The target is a MarR family transcriptional regulator from Ktedonobacter, possibly just one domain of it: MTNRQQEILEALRSKRNWTTSTFAKHLGISVAAVSKMFSRLEGQGKIQRIIDPHDRRARVIRVIQE

The starting binder is an antibody Fv, numbered sequentially along each chain: VH: QVQLVQSGAEVKKPGASVKVSCKASGYTFLHSVMNWVRQATGQGLEWMGGMLIIVRLAGYAQKFQGRVTMTTNTAISTAYMELSSLRSEDTAVYYCVRKPLRLFAKSDSDWSAPWGQGTLVTVSS VL: QSVLTQPPSASGTPGQRVTISCSGSSSNIGSYDVSWYQQLPGTAPKLLIYSNNKRPSGVPDRFSGSKSGTSASLAIGGLQSEDEADYYCAALDDNETLATVFGGGTRLTVL

Here is the predicted structure of the unmutated complex.
């Protein structure tokens, strides 16, 4: 969508197992900030939260392709 | 060279609003959180809120919820803080403060976290 | 009241080593890196320490930081008269979006 968000989406594509917690560490911001960011990106149809097939208690990020 | 330059001092009456600007240069504006921090005379530093610029996500201290709005104009690398319903207790120096995002901070120079020069806002009747 | 607790004052003589403590909780210092800021009289604060113990370029190596559990410490070795300033610790906090919490500040006097 905007060039502004593409760097975040590219960072999310770099691994298949990002969680809110691990991505907050990666950016150096709070978990609450990343949780809100993910909710906005999910509402825009840019990402999904899915259950990790290797750990069913974890939710990981999938970037939605066009 | 990283620099944050703020708008000039303001004198306001109780009940008015103030909007302080902070123009950034010398780094990629999107690759940081812009924080706003105030300091009353002889007092400590008080976080008011911040903006995660790359996704335009604001977070505000509970004390200022409903009175503070933080925005950006990325085309001119400028952040804004607007505080409404001013009271005499809001008299303070207001600072913008850059916090680099770890993802984009690859060298020691990226950890320069400059403060703006400060904007004195005086609220008096 | 500040979220992080610092002593309100500290003092030393030139050449001494002074430490300034900063006490927090699991929601801030226990979870996130600590920064320290120096504020000389009449000026904006300046970043002194980031990531608990790292110095930005231009900060002398006589300034050092450490973190243990929910507490942090700033040490100033070889105290000099120009070190007379206010010092603030800061960290992110889990309780609000993008929150940064500060200590109440420590006024360092060089005798």
């Amino acid at each position: 969508m905007t060039n502004r968000q593409q760097e975040i989406l590219e960072a999310l594509r770099s691994k298949r197992n990002w969680t809110t917690s691990t991505f907050a560490k990666h950016l150096g911001i709070s978990v609450a900030a990343v949780s809100k960011m993910f909710s906005r990106l999910e509402g825009q149809g840019k990402i999904q939260r899915i259950i990790d097939p290797h750990d069913r208690r974890a939710r990981v990020i999938r970037v939605i392709q066009e | 060279q990283v620099q944050l330059v703020q708008s000039g001092a303001e004198v306001k009456k109780p009940g008015a609003s103030v909007k302080v600007s902070c123009k950034a240069s010398g780094y990629t504006f999107l690759h940081s959180v812009m924080n706003w921090v105030r300091q009353a005379t002889g007092q400590g530093l008080e976080w008011m809120g911040g903006m995660l610029i790359i996704v335009r996500l604001a977070g505000y201290a509970q004390k200022f919820q409903g009175r503070v709005t933080m925005t950006t104009n990325t085309a001119i690398s400028t952040a804004y803080m607007e505080l409404s319903s001013l009271r005499s207790e809001d008299t303070a120096v207001y600072y913008c403060v850059r916090k680099p995002l770890r993802l984009f901070a690859k060298s020691d120079s990226d950890w320069s976290a400059p403060w703006g020069q400060g904007t004195l806002v005086t609220v008096s009747s | 009241q500040s979220v992080l607790t610092q002593p309100p004052s500290a003092s030393g003589t030139p050449g001494q080593r002074v430490t300034i403590s900063c006490s927090g909780s699991s929601s801030n210092i226990g979870s996130y890196d600590v920064s320290w800021y120096q504020q000389l009289p009449g000026t904006a604060p300046k970043l002194l320490i980031y990531s608990n113990n790292k110095r930005p370029s231009g900060v002398p190596d006589r300034f050092s930081g450490s973190k243990s559990g929910t507490s942090a410490s700033l040490a100033i070795g070889g105290l000099q008269s120009e070190d007379e300033a206010d010092y603030y610790c800061a960290a992110l906090d889990d309780n609000e979006t993008l929150a940064t919490v500060f200590g109440g500040g420590t006024r360092l006097t060089v005798l």

The site is mostly helical. Heavy CDR-H1 and CDR-H2 meet target Arg4, Glu7 and Ile8, and CDR-H2 also lies against target Ala33, Lys36, Met37 and Arg40. Heavy CDR-H3 follows target Lys25 to Gly28, while the light chain covers the loop at target Ile29 and Ser30 and the helix after it. All structures, and all verdicts on whether binding rises, falls or holds, come from computation rather than measurement.

The first variant is heavy p.Arg56Asp. The arginine lies against target Arg4, close to a like charge, and its backbone hydrogen-bonds to target Arg40. Computed binding goes up, and this becomes the best design so far. Aspartate keeps the backbone bond and forms a salt bridge with Arg4, which also gains hydrogen bonds to heavy Thr72 and the heavy Ile53 backbone. Relief of charge repulsion is the likely benefit.

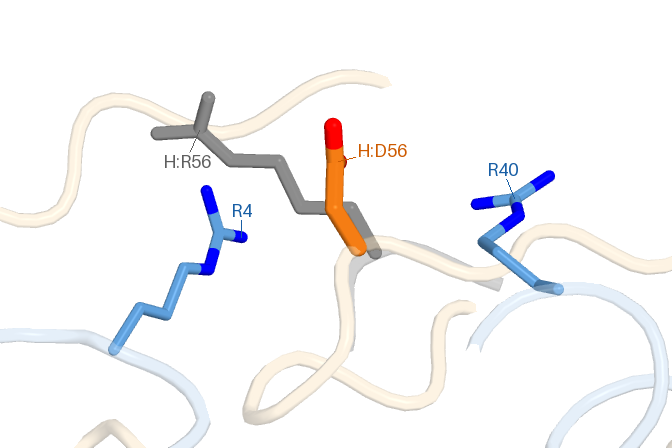
Heavy p.Arg56Asp beside target Arg4 and Arg40, with the old side chain gray, the new one orange and target residues blue. These views use one predicted model apiece and draw its polar contacts as dashes; the text counts only contacts that most of the models share.

On that background, heavy p.Asp56Glu lengthens the acid paired with target Arg4, and heavy p.Leu101Val shortens a residue that grazes target Leu27 and Ile29. The calculation strongly disfavors the pair. The salt bridge survives and valine packs on Leu27, but heavy Leu52 leaves Ile29 and heavy Leu103 loses its backbone bond to target His26. Either mutation could be unsettling the loops.

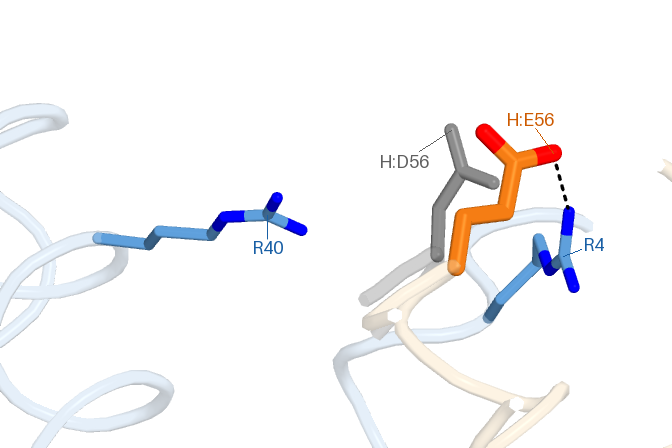
Heavy p.Asp56Glu with target Arg4 and Arg40.

Heavy p.Leu101Tyr changes that same lightly touching leucine on its own. Computed binding drops sharply. No reliable bound structure emerges, so the cause is uncertain, but the leucine may help shape CDR-H3 in a way tyrosine cannot.

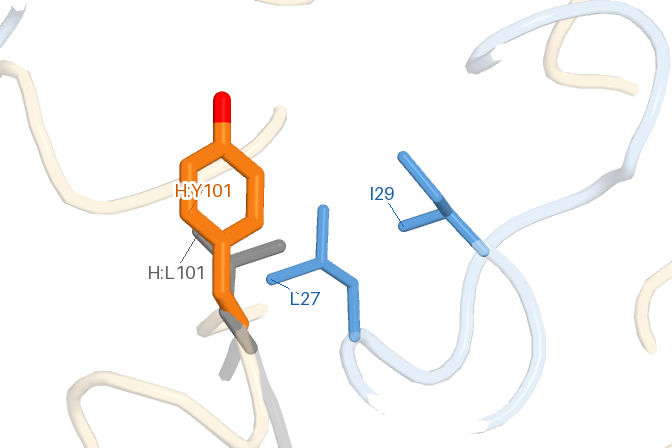
Heavy p.Leu101Tyr with target Leu27 and Ile29.

Light p.Thr97Leu replaces a threonine resting on target Ala33 and Lys36. It is predicted to be very damaging. Leucine keeps those contacts and adds target Ala32, while heavy Leu57 loses target Met37 and heavy Thr72 loses target Arg4. The extra bulk may shift how the heavy chain sits.

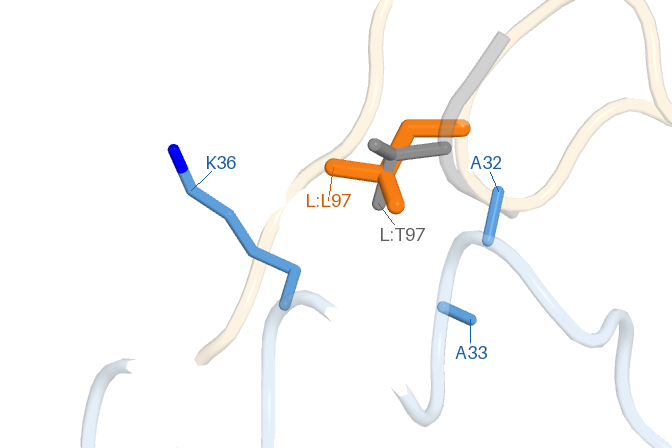
Light p.Thr97Leu with target Ala32, Ala33 and Lys36.

Light p.Asp93Gly removes a side chain from a residue that only brushes target Ser30. The mutation is predicted to be tolerated, with no clear gain, and is not carried forward. Glycine makes the same faint contact, suggesting that the acid contributes little.

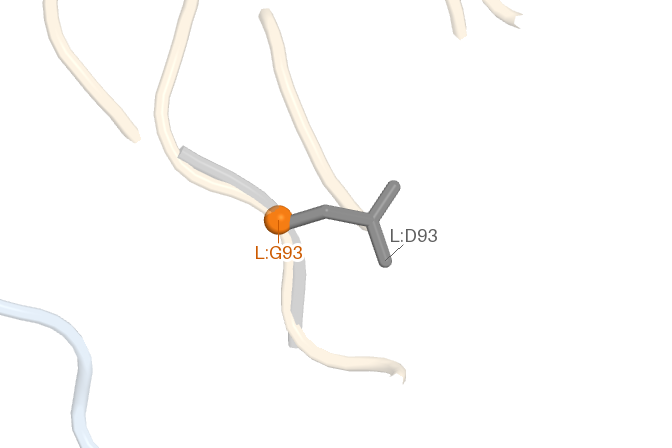
Light p.Asp93Gly, with no target residue close enough to be drawn.

Heavy p.Asp56Asn neutralizes the partner of target Arg4, and light p.Leu98Val trims a residue packed on target Ala33. Together they send computed binding far down. Asparagine still touches Arg4 but cannot form the salt bridge, and valine hardly reaches Ala33. Both losses plausibly matter, though their shares are unknown.

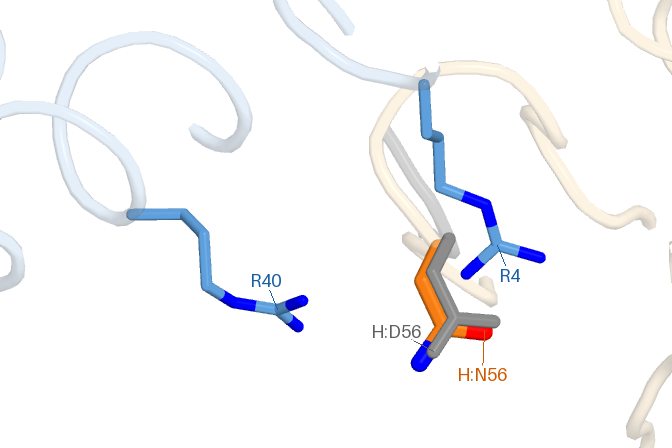
Heavy p.Asp56Asn with target Arg4 and Arg40.

Light p.Tyr32Arg replaces a ring that lies on target Ser30 and hydrogen-bonds to the target Val31 backbone. The calculation disfavors it. Arginine only skims the surface, and heavy Leu52 loses target Ile29. Light Asp94 picks up bonds to the target backbone at Val31 and Ala32, but these apparently cannot replace the tyrosine's fit.

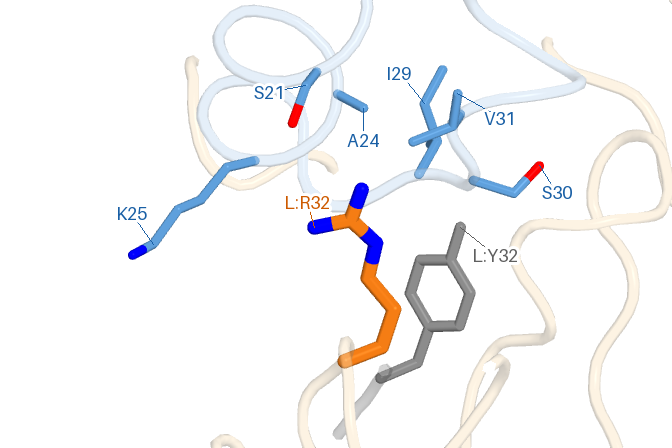
Light p.Tyr32Arg near target Lys25, Ile29, Ser30 and Val31.

The next variant combines heavy p.Arg102Trp with light p.Leu92Asp. The arginine hydrogen-bonds to the target backbone at Lys25 and Leu27 and packs on Leu27 and Gly28, while the leucine covers target Ile29. Computed binding goes down. Tryptophan keeps all but the Lys25 bond, and aspartate scarcely meets Ile29. The lost bond, a charge beside a hydrophobic residue, or both could be responsible.

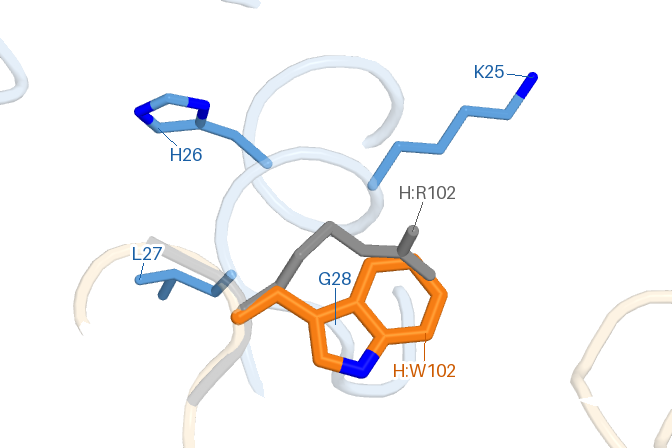
Heavy p.Arg102Trp with target Lys25, His26, Leu27 and Gly28.

Heavy p.Leu103Phe alters a residue that packs on target His26 and Leu27 and shares a backbone hydrogen bond with His26. It is strongly disfavored by the calculation. Phenylalanine retains the His26 contacts but loses Leu27, so a flat ring probably fits this spot less well than a branched aliphatic chain.

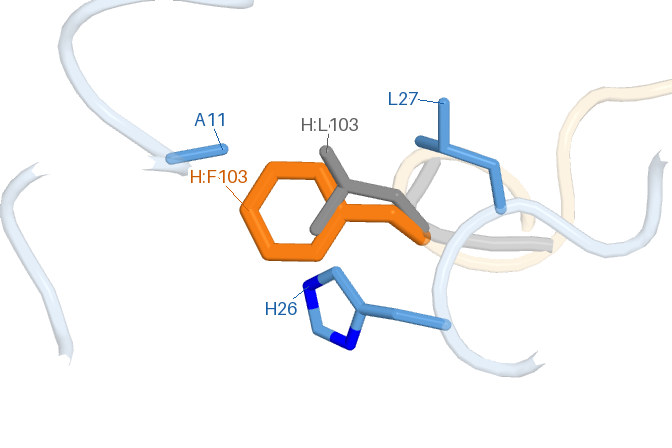
Heavy p.Leu103Phe with target Ala11, His26 and Leu27.

Heavy p.Leu57Asp changes a leucine lying on target Lys36 and Met37, and light p.Tyr32Val removes the ring at target Ser30 and Val31. The combination is predicted to be severely damaging. The model settles on no dependable complex. Giving up hydrophobic cover of Met37 and the tyrosine's hydrogen bond at once may be too much.

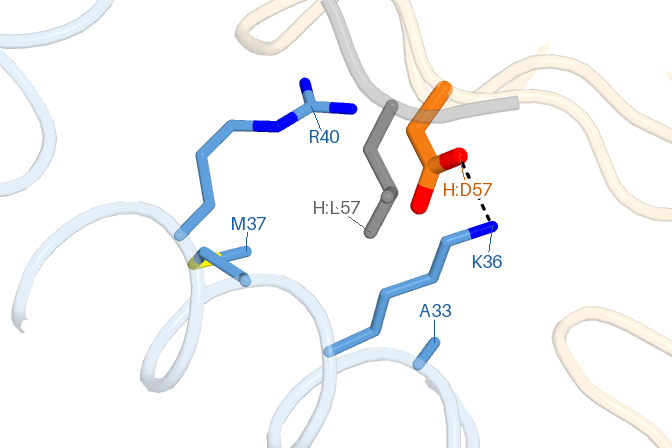
Heavy p.Leu57Asp with target Ala33, Lys36, Met37 and Arg40.

Heavy p.Ile54Thr and heavy p.Phe104Asn put polar residues where the binder packs on target Ile8 and Glu7, respectively. Computed binding falls steeply. Threonine still meets Ile8, but asparagine finds no lasting partner, and CDR-H3 loses hydrogen bonds to the target Lys25 and His26 backbone, despite a new one from heavy Arg102 to His26. Reduced nonpolar packing at either position may loosen the interface.

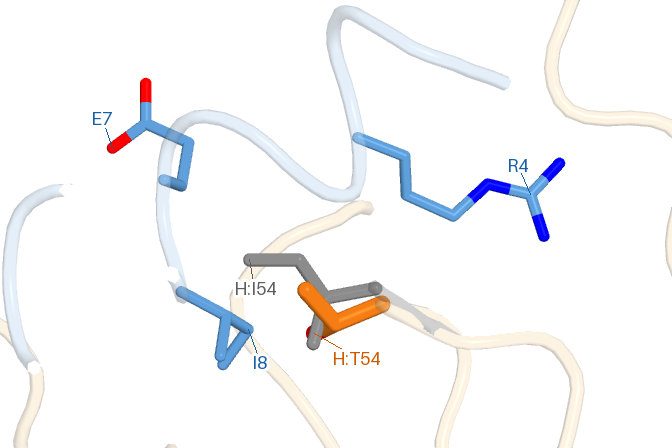
Heavy p.Ile54Thr with target Arg4, Glu7 and Ile8.

Heavy p.Arg102Ile comes with light p.Tyr32His, replacing the side chains that bond to the target backbone at Lys25 and Val31. The calculation weighs heavily against this variant. Both bonds disappear: isoleucine has no side-chain donor, though it keeps the Leu27 and Gly28 contacts, and histidine is probably too short. Neither mutation can be singled out.

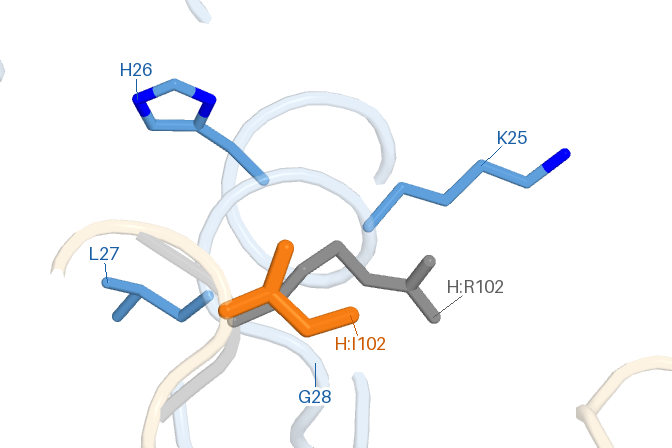
Heavy p.Arg102Ile with target Lys25, His26, Leu27 and Gly28.

Heavy p.Ile54Val shortens the residue on target Ile8, alongside heavy p.Leu101Tyr at the edge of target Leu27 and Ile29. Computed binding is much lower, and the bound arrangement is uncertain. The tyrosine does this by itself, so little can be learned about the valine.

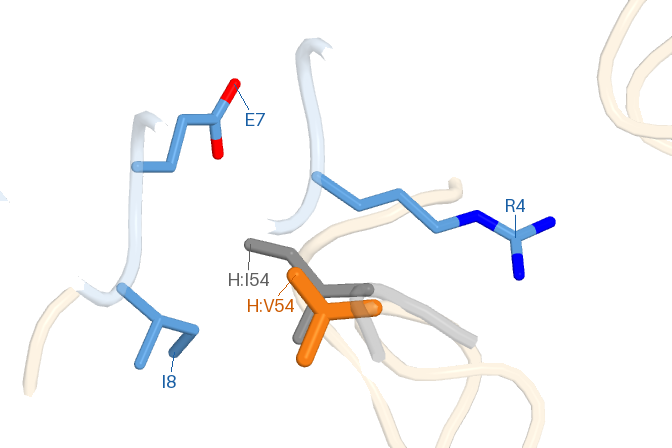
Heavy p.Ile54Val with target Arg4, Glu7 and Ile8.

Light p.Leu98Met replaces the leucine on target Ala33. Computed binding stays about level, and leucine is retained. Methionine touches Ala33 and Ser30 only lightly, suggesting that close packing here is not essential.

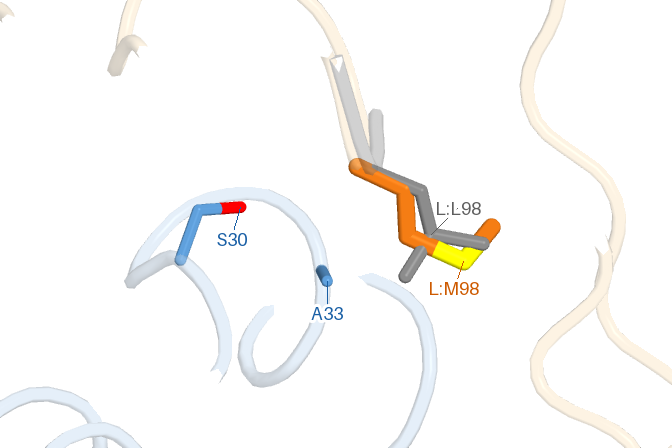
Light p.Leu98Met with target Ser30 and Ala33.

Heavy p.Leu57Trp enlarges the residue on target Lys36 and Met37. The predicted damage is large, and no trustworthy docking results. The rigid indole may be too big to lie against this helix.

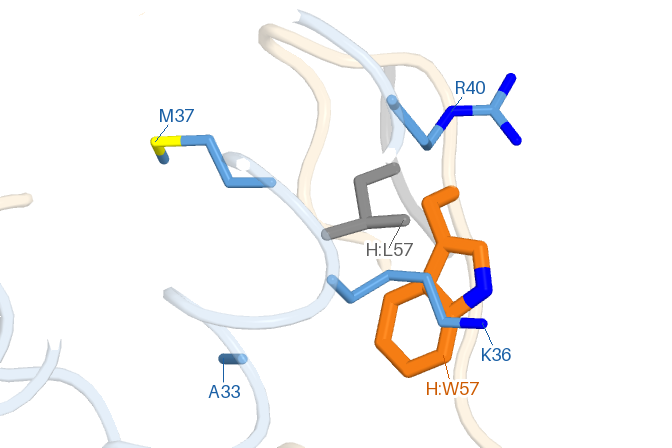
Heavy p.Leu57Trp with target Ala33, Lys36, Met37 and Arg40.

Heavy p.Leu57Ile moves the branch point of the same side chain on target Lys36 and Met37. It is predicted to be tolerated but does not displace the best design so far. Isoleucine keeps both contacts and adds target Arg40, while light Thr97 loses Lys36. Similar size and hydrophobicity probably explain the even trade.

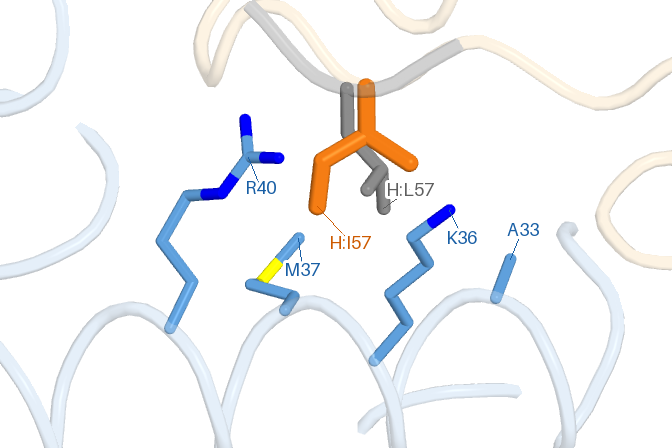
Heavy p.Leu57Ile with target Ala33, Lys36, Met37 and Arg40.

Heavy p.Leu57Phe puts a ring at target Lys36 and Met37, and heavy p.Leu101Lys brings a charge to the position near target Leu27 and Ile29. This variant is sharply disfavored by the calculation, with no convincing complex to inspect. Crowding at heavy 57 and disturbance of CDR-H3 are both plausible.

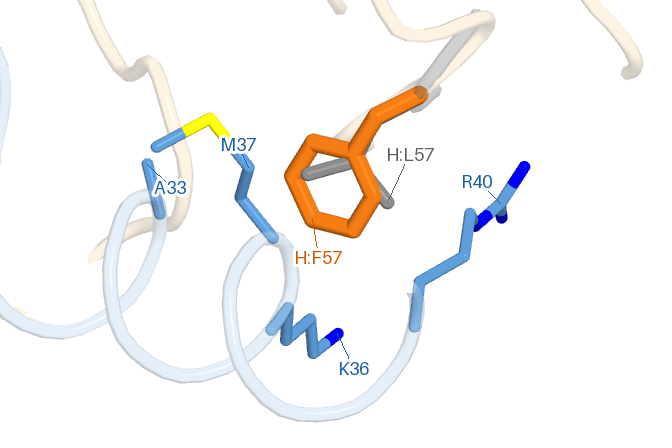
Heavy p.Leu57Phe with target Ala33, Lys36, Met37 and Arg40.

Heavy p.Leu30Trp replaces a leucine on target Arg4, and heavy p.Leu57Met replaces the one on target Lys36 and Met37. The pair is predicted to be advantageous and is carried forward. Tryptophan packs on Arg4 and hydrogen-bonds to target Glu7, while flexible methionine spans target Ala33, Lys36, Met37 and Arg40. Arg4 loses its Asp56 salt bridge and Thr72 bond on the heavy chain, but gains heavy Ile54 and framework Thr74 as partners. Either mutation could supply the gain, and the salt bridge appears dispensable in this setting.

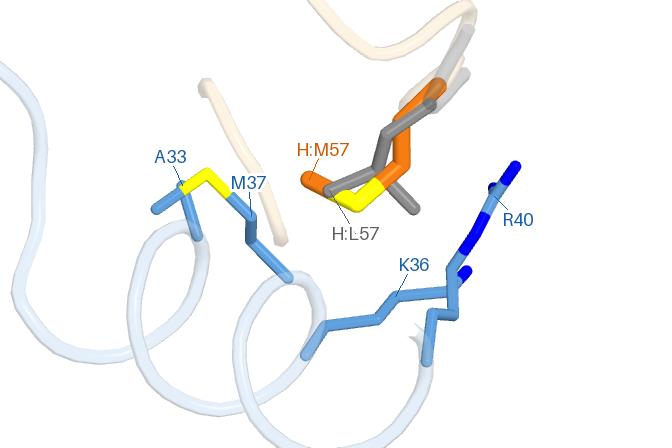
Heavy p.Leu57Met with target Ala33, Lys36, Met37 and Arg40.

The best design overall carries heavy p.Leu30Trp, p.Arg56Asp and p.Leu57Met, with a confidently modelled interface and much better computed binding than the start: VH: QVQLVQSGAEVKKPGASVKVSCKASGYTFWHSVMNWVRQATGQGLEWMGGMLIIVDMAGYAQKFQGRVTMTTNTAISTAYMELSSLRSEDTAVYYCVRKPLRLFAKSDSDWSAPWGQGTLVTVSS VL: QSVLTQPPSASGTPGQRVTISCSGSSSNIGSYDVSWYQQLPGTAPKLLIYSNNKRPSGVPDRFSGSKSGTSASLAIGGLQSEDEADYYCAALDDNETLATVFGGGTRLTVL

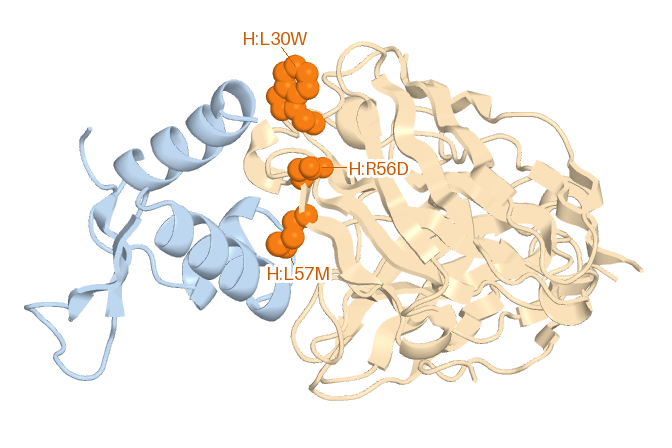
The final complex, with the target pale blue, the binder pale orange and side chains that differ from the start as orange spheres.

Around target Arg4 and Glu7, the predictions favor aspartate over arginine at heavy 56, with packing and hydrogen-bond partners such as heavy Trp30, His31 and Thr74. Along target Ala33 to Arg40, they favor a medium-sized, nonaromatic hydrophobic residue at heavy 57 and the small threonine at light 97. Across target Lys25 to Val31, they favor tyrosine at light 32, leucines at heavy 101 and 103, and preserving the backbone bonds of CDR-H3. Keeping heavy Ile54, Arg102 and Phe104 and light Leu92 also looks prudent, though these change only in pairs.

Light 93 accepts glycine and light 98 accepts methionine without predicted gain. The calculations argue against positive charge at heavy 56, extra bulk at light 97, and aromatic rings at heavy 57, 101 or 103.